Client: The target is a response regulatory domain-containing protein from the Bacteroidota/Chlorobiota group, possibly just one domain of it: MKKLLIVDDEKDYLNSLVVSLRKKFDITFATNYSSALGELQKGVDIALIDIRLVKNDEKNIDGLKILEWIKMNKPEISAFIMSSYTEFSYAEHALNLGAKHFFKKPIDIISLTAILQEKG

The starting design is an antibody Fv, numbered sequentially along each chain: VH: QVQLQQPGAELVKPGASVKLSCKASGYTFTQFPIHWVKQRPGHGLEWIGEIWPRFDNDNYNEKIQKKATLTADKSSSTAFMQLSSLTSEDSAVYYCARLNLAAGLDVWGAGTTVTVSS VL: DILLTQSPAILSVSPGERVSFSCRASQSVDTMLHWYQQRTNGSPRLLIKYATQSVSGIPSRFSGSGSGTDFTLSINSVESEDIANYYCQQFYSDGWTFGSGTKLEIK

How does it sit?

Consultant: All structures and effects here are computed predictions, and real binding may differ. The Fv covers a mostly helical face. In CDR-H2, heavy F55 rests on the target's I61, L64, H93 and L97, while heavy E50, R54 and D58 form salt bridges with target K65, E68 and K59. Heavy L101 in CDR-H3 lies against target E68, W69 and M72. The light chain reaches target S34, L37, Q41, D62 and W69. Each design is compared with the template, meaning the best so far.

Client: What does light D94H do?

Consultant: The predicted effect is positive. In CDR-L3, the aspartate sits near the target's D62, which is also negative. Histidine hydrogen bonds to D62 instead, probably replacing repulsion with attraction, and light Y92 gains a backbone hydrogen bond to target S34. This becomes the template.

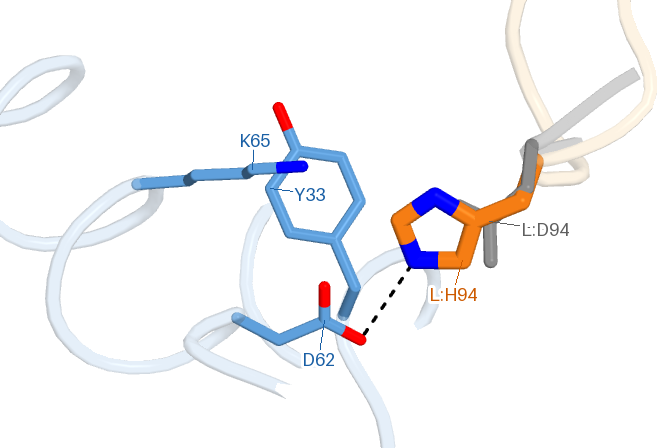
Light D94H near target Y33, D62 and K65, with the old side chain gray, the new one orange and target residues blue. In every panel, a dashed line is a polar contact in that particular model; the description keeps to bonds found in a majority of the models.

Client: And heavy N57D?

Consultant: Computed binding goes down sharply. The asparagine lies against target I61, and with aspartate the Fv has no reliable placement. Since the shapes are similar, the likely problem is a charge beside that hydrophobic side chain.

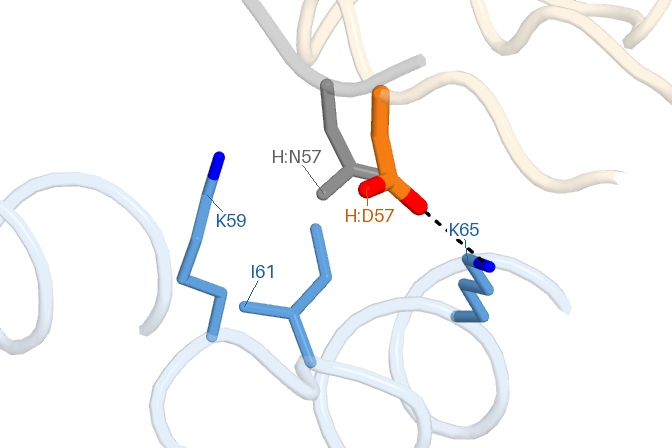
Heavy N57D with target K59, I61 and K65.

Client: How about heavy F55V?

Consultant: It is predicted to be very harmful. The phenylalanine ring spans target I61, L64, H93 and L97, whereas the valine design yields no trustworthy complex. Valine is hydrophobic too, but presumably too short to cover this patch.

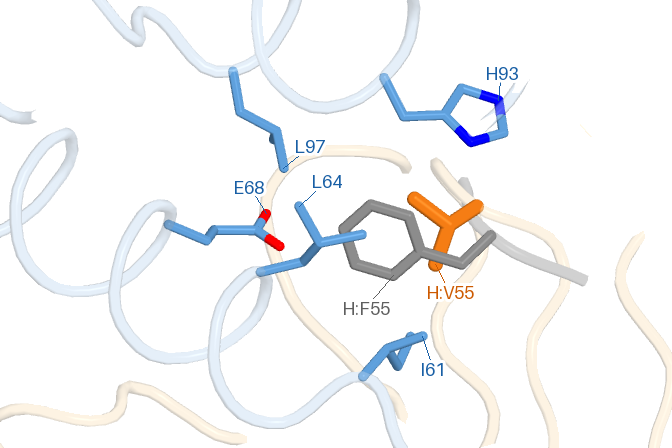
Heavy F55V with target I61, L64, E68, H93 and L97.

Client: What happens with light H94K?

Consultant: The predicted effect is about neutral. Lysine trades the hydrogen bond with target D62 for a salt bridge with target D57. Either residue seems to suit this acidic area, which suggests that removing the aspartate's charge matters more than the exact partner. The template keeps histidine.

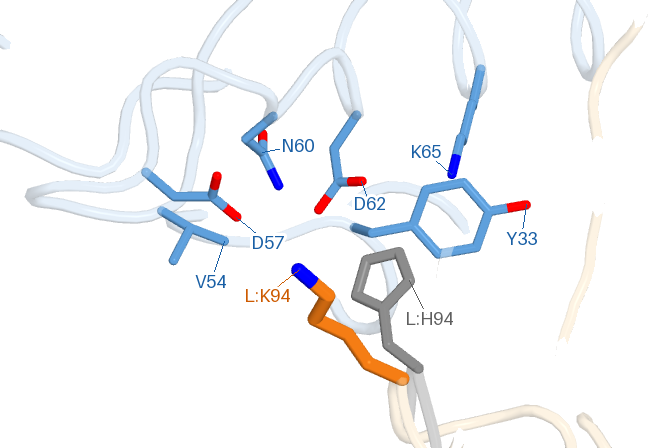
Light H94K with target Y33, V54, D57, N60, D62 and K65.

Client: What about heavy L101I?

Consultant: The predicted effect is strongly negative. Leucine nestles against target E68, W69 and M72, and its backbone hydrogen bonds to N73. With isoleucine, the binding arrangement becomes uncertain. It is the same size but branches nearer the backbone, so the fit may depend closely on shape.

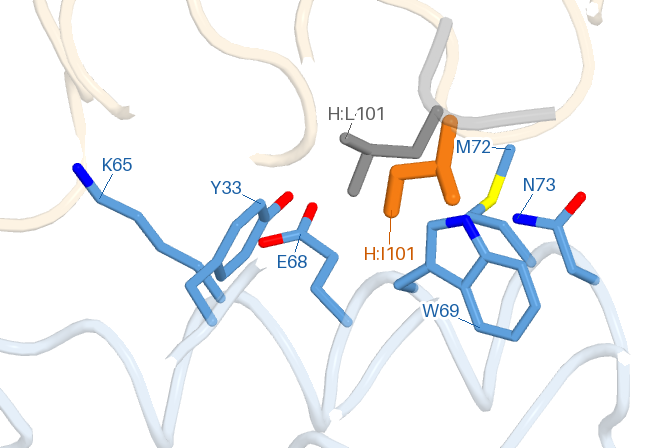
Heavy L101I, laid onto the template's pose, with target Y33, K65, E68, W69, M72 and N73.

Client: And next door, heavy A102L?

Consultant: Computed binding goes far down. Alanine only grazes target M72 and N73, and the leucine design has no dependable pose. There may be no room for a larger side chain, though the contacts don't establish that.

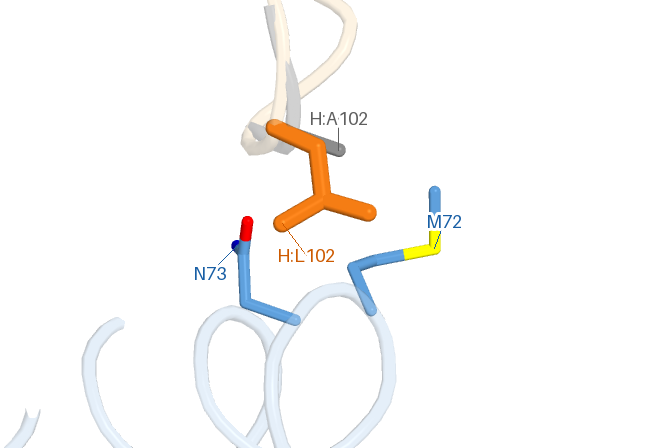
Heavy A102L, laid onto the template's pose, with target M72 and N73.

Client: How does heavy R54P fare?

Consultant: This change is predicted to be severely harmful. Arginine forms a salt bridge with target E68 and leans on L97; with proline, no convincing complex emerges. Proline removes the charge and constrains the backbone, and either could be responsible.

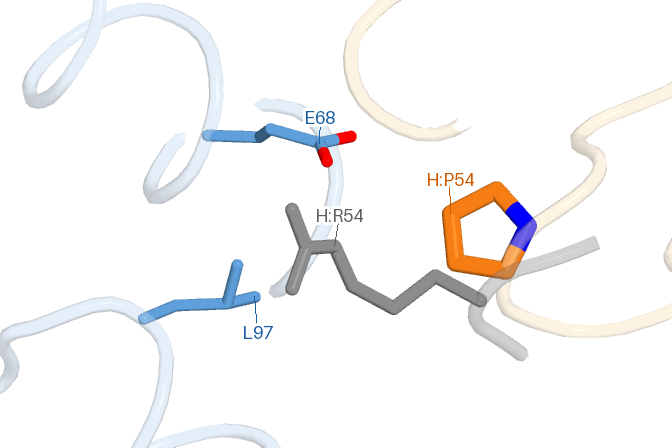
Heavy R54P with target E68 and L97.

Client: What does light T31L do?

Consultant: Computed binding goes down. In the template, this CDR-L1 threonine just brushes target Q41, and leucine makes no consistent contact. A side chain unable to hydrogen bond probably has little to offer that polar amide.

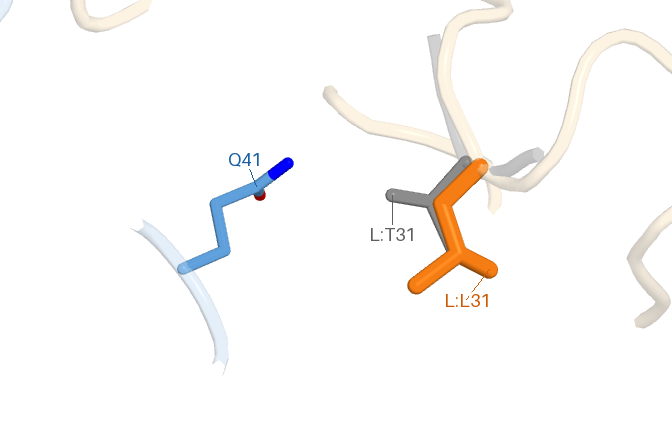
Light T31L with target Q41.

Client: And heavy F55Y?

Consultant: It is predicted to be helpful. Tyrosine keeps the ring against target I61, L64 and H93. It gives up L97 but now touches and hydrogen bonds to E68, while heavy R54 gains packing against target H93. The hydroxyl plausibly adds a polar anchor without spoiling the ring's fit. The template now carries heavy Y55 and light H94.

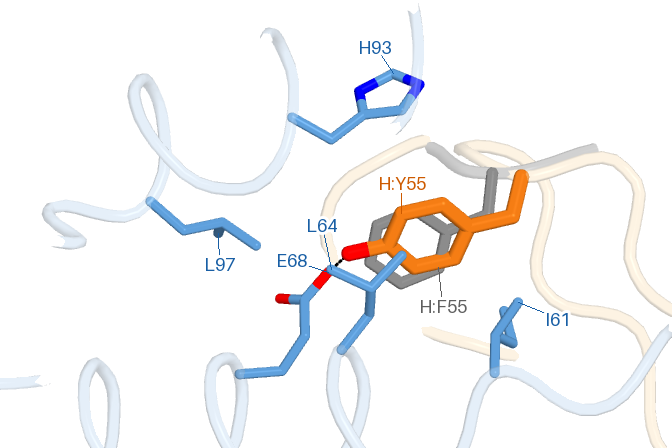
Heavy F55Y with target I61, L64, E68, H93 and L97.

Client: What about heavy Y55W?

Consultant: The predicted effect is negative, by a wide margin. Tryptophan still covers target I61, L64 and H93, reaches L97 and hydrogen bonds to H93. However, it loses the tyrosine's contacts with target E68, and heavy W52 loses its packing there too. The bulkier ring may be unsettling its neighbors.

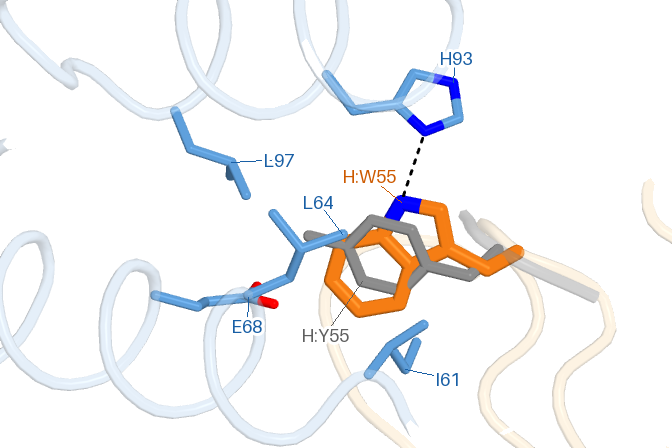
Heavy Y55W with target I61, L64, E68, H93 and L97.

Client: How about heavy L101P?

Consultant: Computed binding goes down steeply. In this template, leucine lies against target E68 and W69, with its backbone bonded to N73. Proline sits against W69 and M72 and makes a backbone hydrogen bond to W69, losing E68 and N73. As with isoleucine, a different shape near the backbone appears to suit this spot poorly.

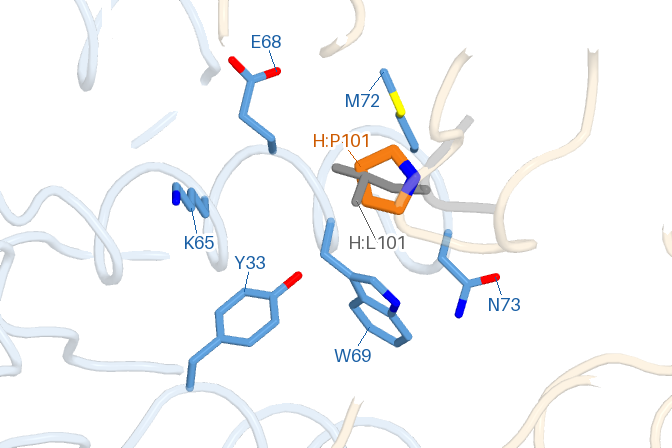
Heavy L101P with target Y33, K65, E68, W69, M72 and N73.

Client: And light T31N?

Consultant: Computed binding goes up. Where the template's threonine hardly reaches target Q41, asparagine hydrogen bonds to it. Amides can both donate and accept hydrogen bonds, which likely makes them good partners. Heavy D58 also recovers a backbone hydrogen bond to target K59 seen in the starting design. Light N31 joins the template.

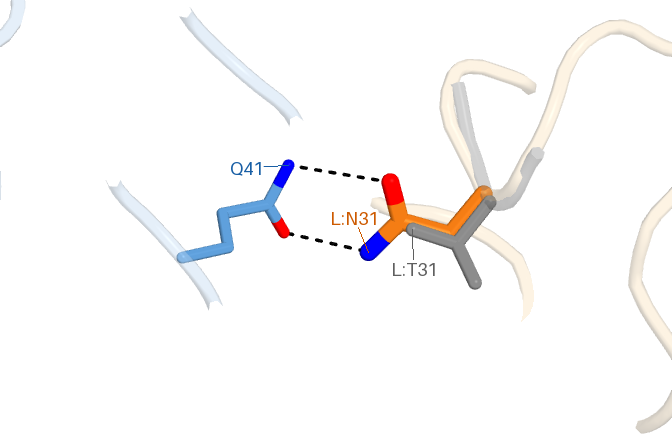
Light T31N with target Q41.

Client: What happens with heavy N57E?

Consultant: It is predicted to be highly harmful. Asparagine hydrogen bonds to the backbone of target K59 and rests on I61, while glutamate leaves the pose in doubt. Both acids tried here lack asparagine's side-chain hydrogen bond donor, so that loss may matter alongside the added charge.

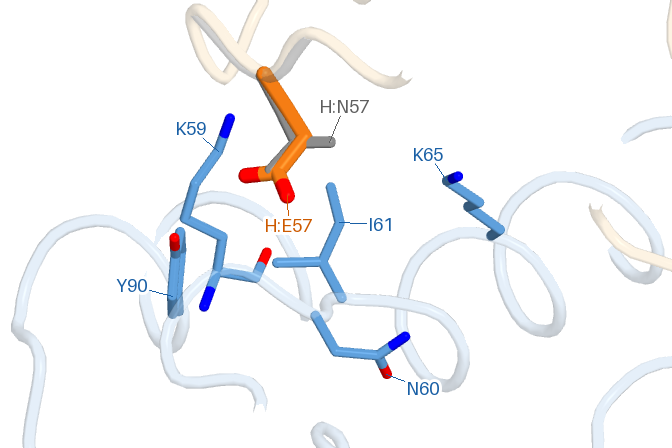
Heavy N57E, laid onto the template's pose, with target K59, N60, I61, K65 and Y90.

Client: What about heavy Y55G?

Consultant: The predicted effect is heavily negative, with no credible placement. Glycine removes the ring lying on target I61, L64, E68 and H93, along with its hydrogen bond to E68. Together with valine and tryptophan, this suggests the patch needs a ring of about tyrosine's size.

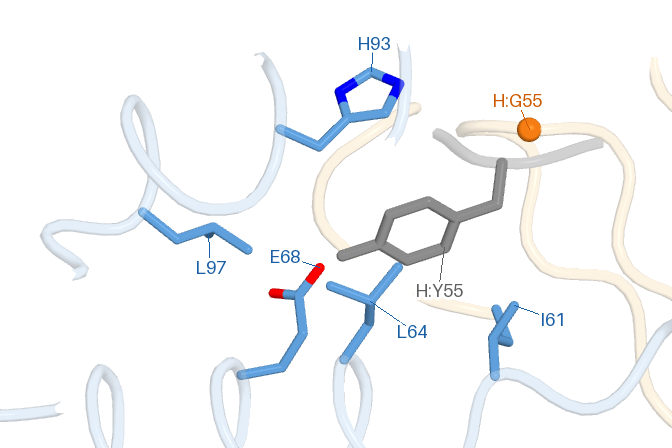
Heavy Y55G, laid onto the template's pose, with target I61, L64, E68, H93 and L97.

Client: And heavy D58E?

Consultant: It is predicted to be harmless, with no clear gain. Glutamate keeps the salt bridge with target K59 but loses the backbone hydrogen bond. The flexible lysine can probably accommodate either acid. The template keeps aspartate.

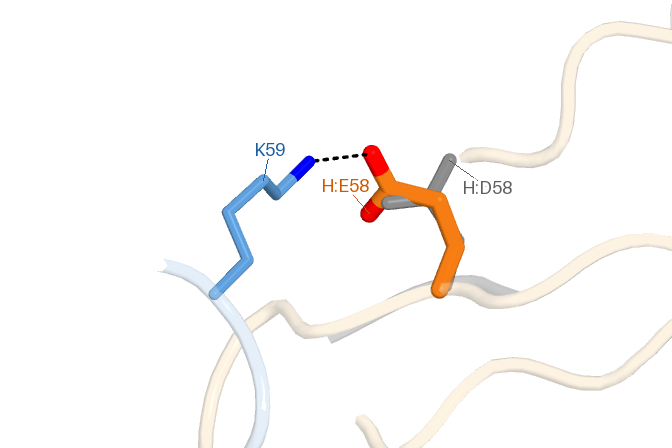
Heavy D58E with target K59.

Client: Which design is best overall?

Consultant: The one combining light D94H, heavy F55Y and light T31N. Its predicted binding is far better than the starting design's, and its interface is modelled with confidence: VH: QVQLQQPGAELVKPGASVKLSCKASGYTFTQFPIHWVKQRPGHGLEWIGEIWPRYDNDNYNEKIQKKATLTADKSSSTAFMQLSSLTSEDSAVYYCARLNLAAGLDVWGAGTTVTVSS VL: DILLTQSPAILSVSPGERVSFSCRASQSVDNMLHWYQQRTNGSPRLLIKYATQSVSGIPSRFSGSGSGTDFTLSINSVESEDIANYYCQQFYSHGWTFGSGTKLEIK

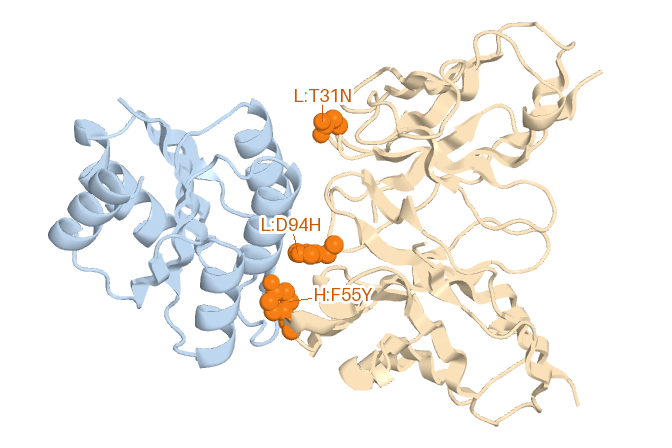
The final complex, with the target pale blue, the binder pale orange and side chains that differ from the start as orange spheres.

Client: So what does this target want from a binder?

Consultant: The predictions favor a closely fitted heavy-chain core: tyrosine at heavy 55 covering target I61, L64 and H93 and bonding to E68, leucine at heavy 101 against target W69, and a small neighbor at heavy 102. Around it, they favor heavy R54 facing target E68, neutral heavy N57 by target I61, and either acid at heavy 58 for target K59. Heavy F32, E50 and W52 and light M32, Y50 and Y92 also make contact, but are untested.

On the light chain, they favor asparagine at 31 for target Q41, and histidine or lysine at 94 near the target's aspartates. They argue against acids at heavy 57 or light 94, proline at heavy 54 or 101, isoleucine at heavy 101, leucine at heavy 102 or light 31, and a much smaller or larger side chain at heavy 55.